The target is a CRAL/TRIO N-terminal domain-containing protein from mosquitoes (Culicidae), and the sequence shown may be one domain of it. Its binding site mixes hydrophobic side chains on helices with polar loops and exposed backbone. A binder must cover the greasy parts while replacing the hydrogen bonds that the polar groups would otherwise make with water.

Target sequence: MPNIRPLSAELAKKAADELFEKPERLDEDLAALRTWLSKCPHIKARTDDQFLMMFLRGSKHSLERAKEKLDMYYAIRTAAPELMRNRDPEEAKSTELIKLGSAIPLPNTVTPDGPRIILIRPGTYDPTKYTIQEVFRYNTMMADIMMKEDDNLIVAGQVMQ

Starting binder, an 81-residue minibinder that meets the site with two helices: GIENLTSKELYELYFKKIRKLVSEQAEVREEYIKAKEEDEDGEKEEEMEELIEEMRELFKKYWALYVAMVTFDNLLEILSQ

The two are predicted to dock like this:
């Protein structure tokens, strides 16, 4: 049995019905992803069950699609290091960007199995204080946190408002 | 056409667009900093305001691209610009 955070009853039903999640296949599919990652010697990949499960769920449990998403996840982090550097959440600009709230995940969904709603408030940034590069880093840091912690986002997706 | 691109190809176009926006804003920001340093008694105020609005328009383009990427909606239309 995988070492993962259990889904709510509503999200578990959605994962079964719409993502075709089958509990009896999870250990085998996770092992297949680990085996595939072991063939990527230049990547120090995370292999914990919770992390890999994000990719299985994001790919509707298609192993080939999950491998593509994992490949892209690491490719993004190596292809544009100038855009992805400085992911320290204690940096003063990150703190200011959090307080501005330009992209806010709402705490509630419309239904218990519904998507995460992200409220976008364009125009809150002072362009003399913040660069696009800094906002991009903040957005990718927040996206990483939400993907790890938000079951509604992973199972049901997200909607921008 | 662009609608036949793989996910990897779409992300590569996305990063290319992001890098272009970063570069364009950096150029406008340098002009803003120079205008601010050269400003005496408000002589550069109109130029600085125009440059601020130009940087703000680049932010709007960034946010449209970000929303398109995370929703996968309109991404092909935005990337084709």

All structures and binding outcomes here come from computation, not measurement. Each step edits the best binder so far, the incumbent, and is compared with it. Residues belong to the binder unless assigned to the target.

## Step 1: Positions 15 and 21

The edits are Phe15 to Arg and Leu21 to Phe. In the first helix, Phe15 rests against target Ile76, Ala80 and Phe136, while Leu21 only grazes target Ile132. Predicted binding is far weaker, and no reliable pose emerges. Putting a charge into a hydrophobic patch is a likely cause, although the two edits cannot be separated.

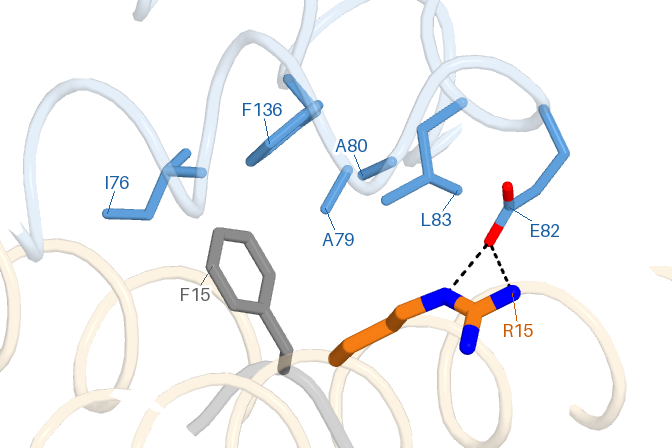
Phe15 to Arg near target Ile76, Ala80 and Phe136, with the old side chain gray, the new one orange and target residues blue. Each close-up shows one of several predicted models, with close polar atoms joined by dashes; only those that persist from model to model count as bonds in the text.

## Step 2: Position 52

Ile52, which lies in the second helix against target Thr128, changes to Ala. Computed binding holds steady. Alanine only brushes target Pro127 and Thr128, suggesting that this loop contact contributes little.

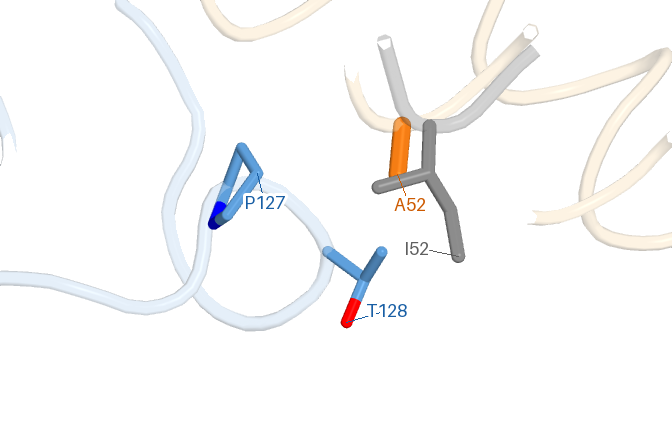
Ile52 to Ala beside target Pro127 and Thr128.

## Step 3: Positions 8 and 58

This step changes Lys8 to Val and Leu58 to Val. The old residues lightly touch target Met72 and Ile132, respectively. The variant performs like the incumbent in silico. Val8 skims target Asp71 and Val58 skims target Ile132, so both positions remain marginal.

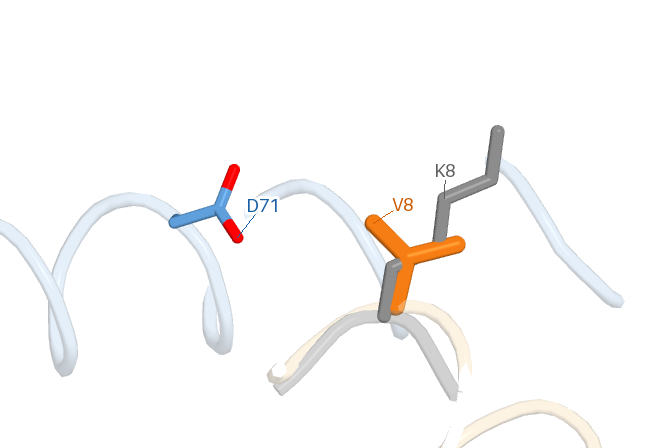
Lys8 to Val near target Asp71, with the old binder laid onto the new pose.

## Step 4: Position 18

The edit is Ile18 to Pro, at a first-helix contact with target Phe136. Predicted binding is essentially unchanged. Proline keeps that contact, and Met69 replaces Tyr14 against the same ring. Proline usually strains a helix, and the contacts do not settle why it is tolerated here.

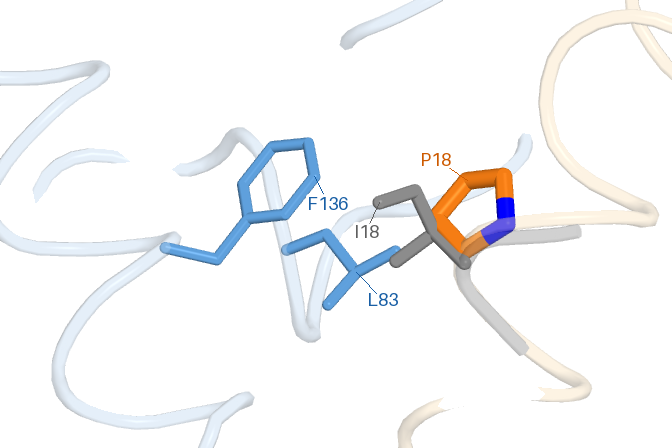
Ile18 to Pro beside target Leu83 and Phe136.

## Step 5: Position 15

Phe15 to Tyr adds a hydroxyl to the ring that meets target Ile76, Ala80 and Phe136. Computed binding stays level. Tyrosine loses target Ala80 but keeps the other two, probably because it preserves the size of the aromatic ring.

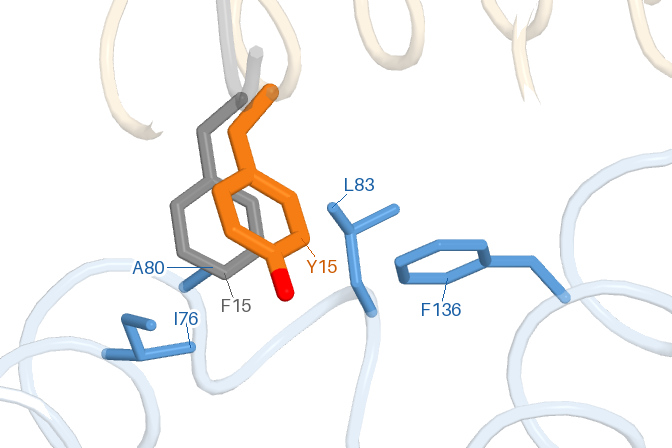
Phe15 to Tyr among target Ile76, Ala80, Leu83 and Phe136.

## Step 6: Positions 56 and 63

The edits are Arg56 to Leu and Trp63 to Leu, both in the second helix. Arg56 touches target Pro127, while Trp63 spans target Ala103, Ile120, Tyr125, Val135 and Asn139. The pair makes little difference in silico. Leu63 reaches only target Pro122, but Leu56 adds target Tyr125, to which Gln25 now hydrogen-bonds. These gains may offset the lost indole packing.

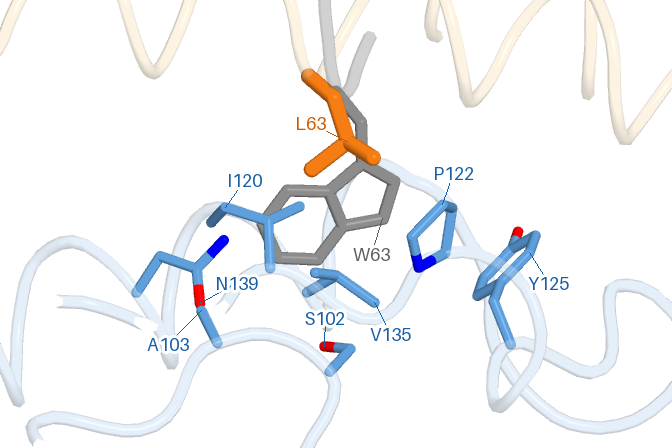
Trp63 to Leu near target Ala103, Ile120, Pro122 and Tyr125.

## Step 7: Position 25

Gln25, which lies against target Ile132 and hydrogen-bonds to its backbone, changes to Phe. Predicted binding is comparable. The ring covers target Pro127, Tyr130, Thr131 and Ile132, while Arg29 loses its bond to the backbone of target Pro127. Packing seems to be traded evenly for hydrogen bonding.

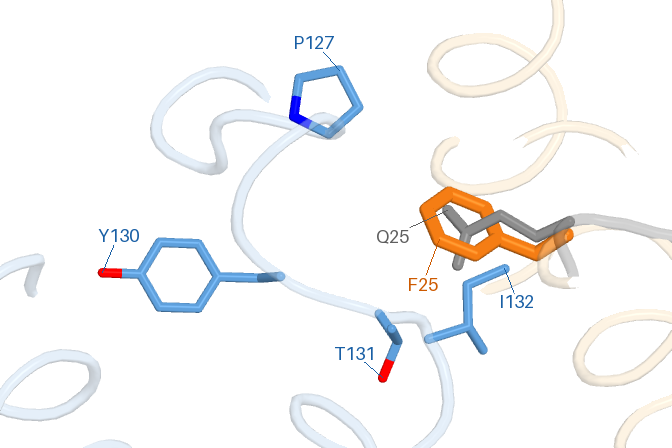
Gln25 to Phe beside target Pro127, Tyr130, Thr131 and Ile132.

## Step 8: Position 66

Tyr66 to His alters a second-helix residue resting on target Asn139. Computed binding hardly moves. Histidine keeps the contact, so a smaller ring apparently suffices beside this polar side chain.

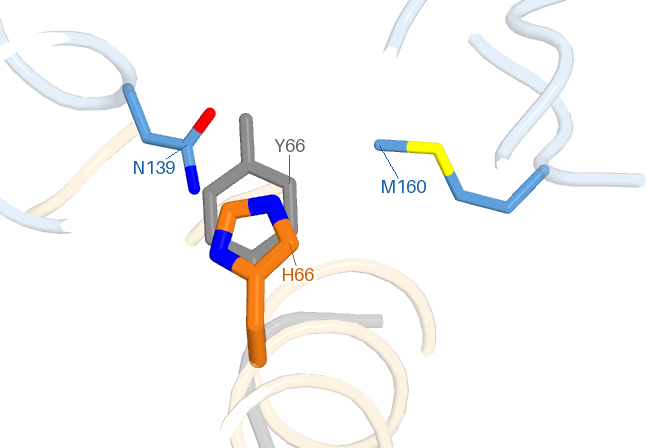
Tyr66 to His near target Asn139 and Met160.

## Step 9: Position 56

Arg56 to Thr shortens the side chain lying against target Pro127. The variant ties with the incumbent in silico. Threonine scarcely reaches the proline, suggesting that neither the length nor the charge of arginine is needed.

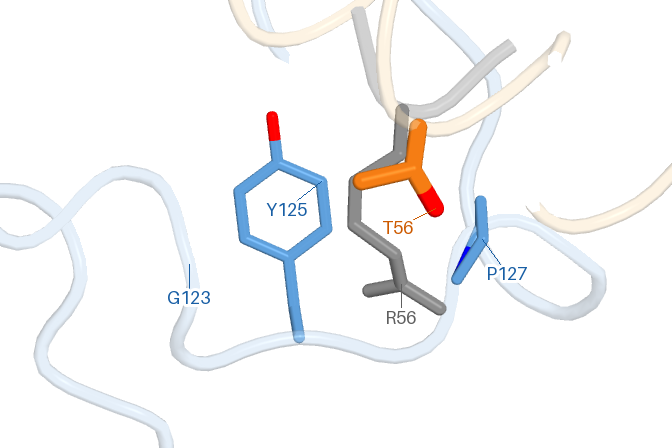
Arg56 to Thr near target Tyr125 and Pro127.

## Step 10: Position 22

Val22 to Ile adds one carbon to a first-helix residue touching target Ile132 and Gln133. Predicted binding is stronger, and this design becomes the incumbent. Isoleucine keeps both contacts and reaches target Leu83, while Phe15 gains target Met84. The benefit may come from a closer fit across the hydrophobic patch, rather than from residue 22 alone.

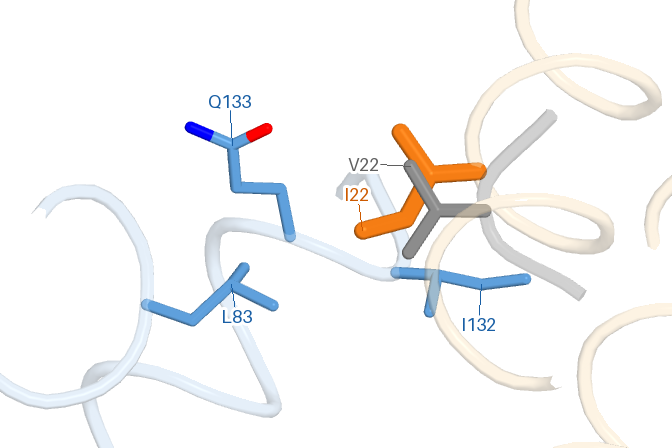
Val22 to Ile among target Leu83, Ile132 and Gln133.

## Step 11: Positions 22 and 52

The edits are Ile22 to Gly and Ile52 to Met. Ile22 meets target Leu83, Ile132 and Gln133, and Ile52 meets target Thr128. Computed binding is about the same, so the incumbent stays. Glycine gives up most of its packing, but Met52 covers target Pro127 and Thr128, and Gln25 gains backbone partners in that loop. Compensation is plausible, and bulk at position 22 appears not to be indispensable.

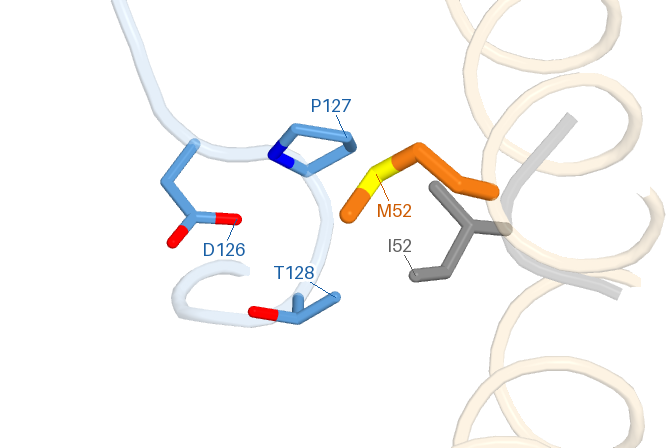
Ile52 to Met beside target Asp126, Pro127 and Thr128.

## Step 12: Position 15

Phe15 to Trp enlarges the ring now surrounded by target Ile76, Ala80, Leu83, Met84 and Phe136. The variant underperforms in silico. Tryptophan touches the same residues, so the contacts do not explain the decline. Since tyrosine was tolerated, the patch may suit a single ring better than a fused pair.

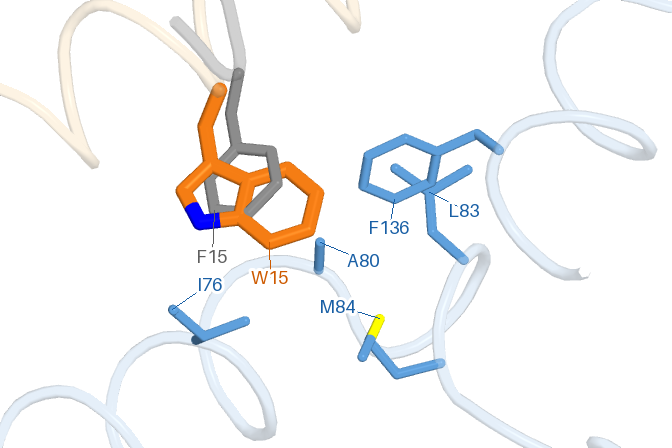
Phe15 to Trp among target Ile76, Ala80, Leu83, Met84 and Phe136.

## Step 13: Positions 77 and 78

The edits are Glu77 to Phe and Ile78 to Arg, near the end of the second helix. Glu77 grazes target Gly58, and Ile78 has no lasting partner. Computed binding goes up, and both edits pass into the new incumbent.

Phe77 lies against target Gly58, Lys69, Met147 and Ile154. Arg78 touches target Ala156, hydrogen-bonds to the backbone of target Val155, and bonds through its own backbone to target Lys60. The pair probably helps by extending the interface, though neither edit can be credited alone.

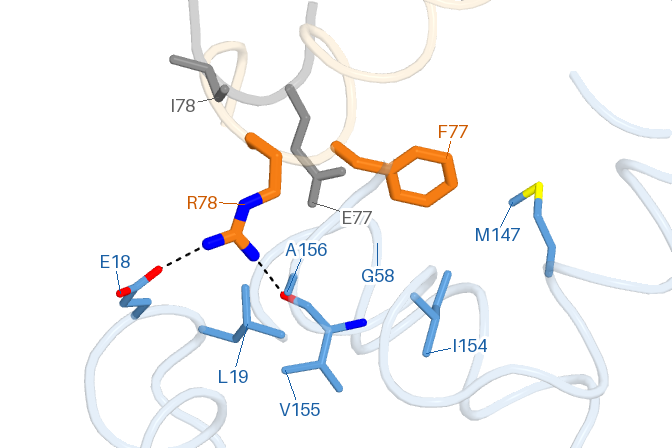
Glu77 to Phe and Ile78 to Arg near target Gly58, Met147, Ile154, Val155 and Ala156, with the old binder laid onto the new pose.

## Step 14: Position 76

Leu76, whose backbone hydrogen-bonds to target Lys69, changes to Glu. Predicted binding shows no real shift. Glutamate only brushes target Arg65 and Lys69, and Ser80 loses its bond to that arginine. Opposite charges are close but form no salt bridge, which may be why nothing is gained.

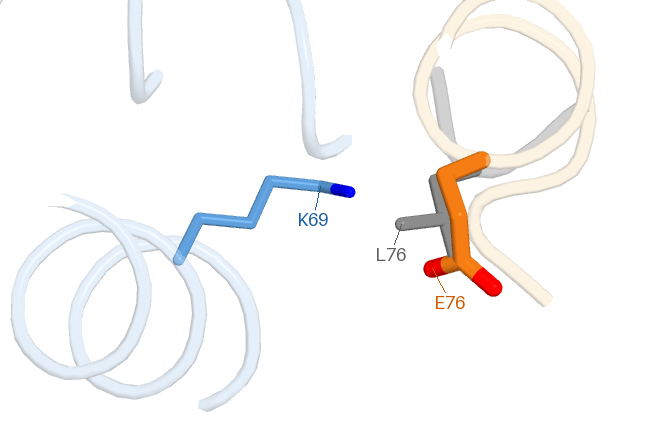
Leu76 to Glu near target Lys69.

## Step 15: Position 19

The edit is Arg19 to Ala. From the first helix, the arginine forms a salt bridge with target Glu82, hydrogen-bonds to the backbone of target Ala79 and touches target Ala80. Computed binding goes down. Alanine keeps none of these contacts, and Phe15 also loses target Ala80. Arginine probably secures the polar rim of the hydrophobic patch.

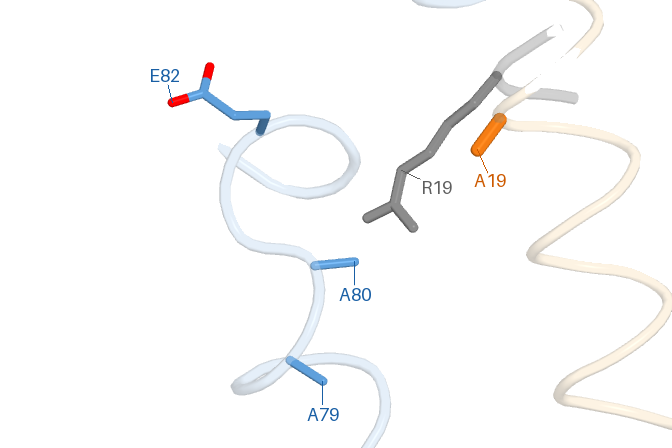
Arg19 to Ala near target Ala79, Ala80 and Glu82.

## Step 16: Position 70

Val70 to Gln places an amide where valine meets the target's strand residues Gln158 and Met160. The variant matches the incumbent in silico. Glutamine retains only target Met160, suggesting a position that is undemanding about polarity.

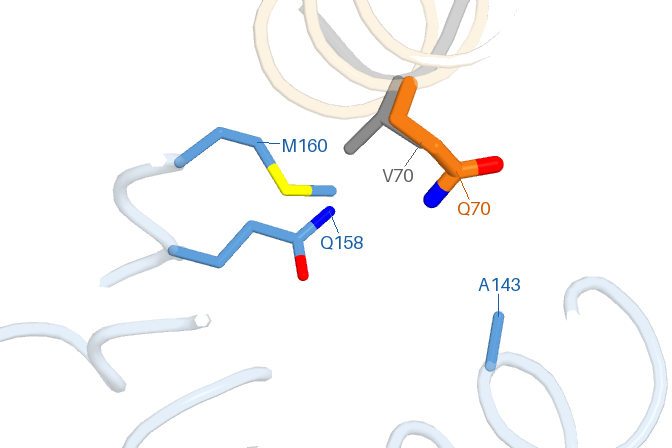
Val70 to Gln near target Ala143, Gln158 and Met160.

## Step 17: Position 66

Tyr66, which now touches target Phe136 and Asn139 and hydrogen-bonds to the latter's backbone, changes to Trp. Predicted binding remains similar. The indole adds target Thr140 and Ala143 but forfeits the hydrogen bond. With histidine also tolerated, ring size seems to matter little here.

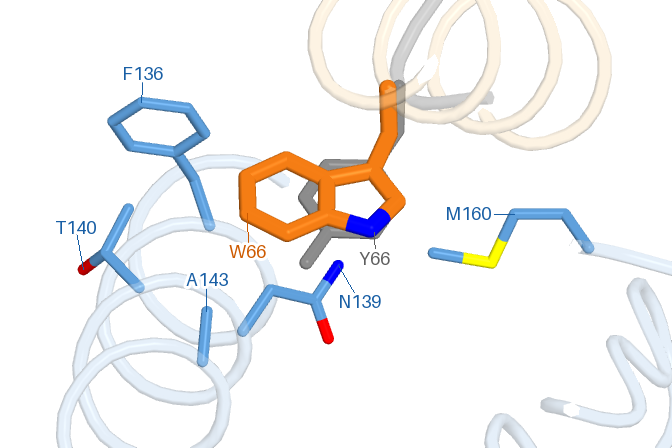
Tyr66 to Trp beside target Phe136, Asn139, Thr140 and Ala143.

## Step 18: Position 59

The edit is Phe59 to His. This second-helix ring sits among target Tyr125, Pro127, Tyr130, Thr131, Ile132 and Val135. The variant outperforms the incumbent in silico and replaces it. Histidine keeps much of the packing and hydrogen-bonds to target Tyr125 and the backbone of target Tyr130. Gln25 also gains bonds to the loop backbone as Arg29 lets go. Imidazole likely suits this loop because it satisfies polar groups that a phenyl ring can only cover.

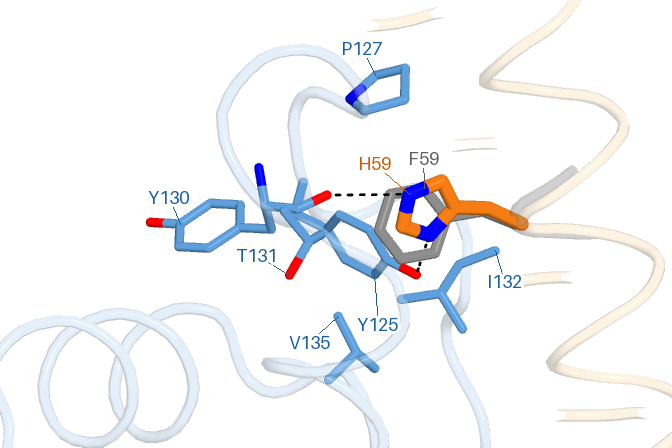
Phe59 to His among target Tyr125, Pro127, Tyr130, Thr131, Ile132 and Val135.

The best design carries Val22 to Ile, Phe59 to His, Glu77 to Phe and Ile78 to Arg. Its predicted binding is far stronger than that of the starting binder, and its interface is modelled with confidence.

Final sequence: GIENLTSKELYELYFKKIRKLISEQAEVREEYIKAKEEDEDGEKEEEMEELIEEMRELHKKYWALYVAMVTFDNLLFRLSQ

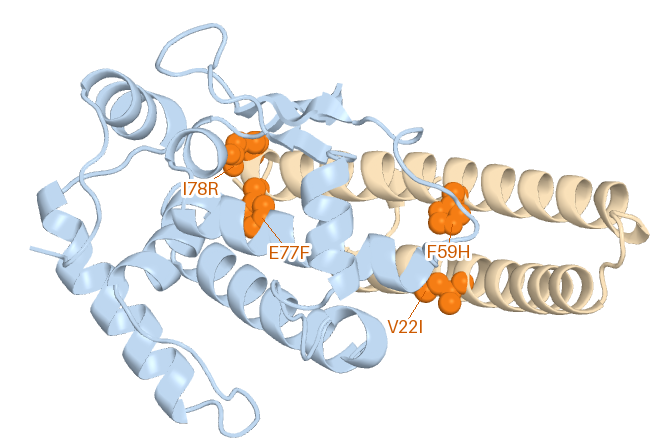
The final complex, with the target pale blue, the binder pale orange and side chains that differ from the start as orange spheres.

On the first helix, the predictions favor a single aromatic ring at position 15, against target Ile76 and Phe136, with Arg19 pairing with target Glu82 alongside. Isoleucine is preferred to valine at position 22. On the second helix, they favor a hydrogen-bonding ring at position 59, facing the loop at target Tyr125 and Tyr130. They also favor Phe77 and Arg78 together, which in the final model reach target Gly58, Lys60, Lys69 and the backbone of Ile154.

Trp63 packs broadly, although its replacement is tolerated in one paired edit, and positions 25, 52, 56, 66 and 70 accept varied side chains. The changes to avoid are tryptophan at position 15, loss of the arginine at position 19, and above all the combination of Arg15 with Phe21.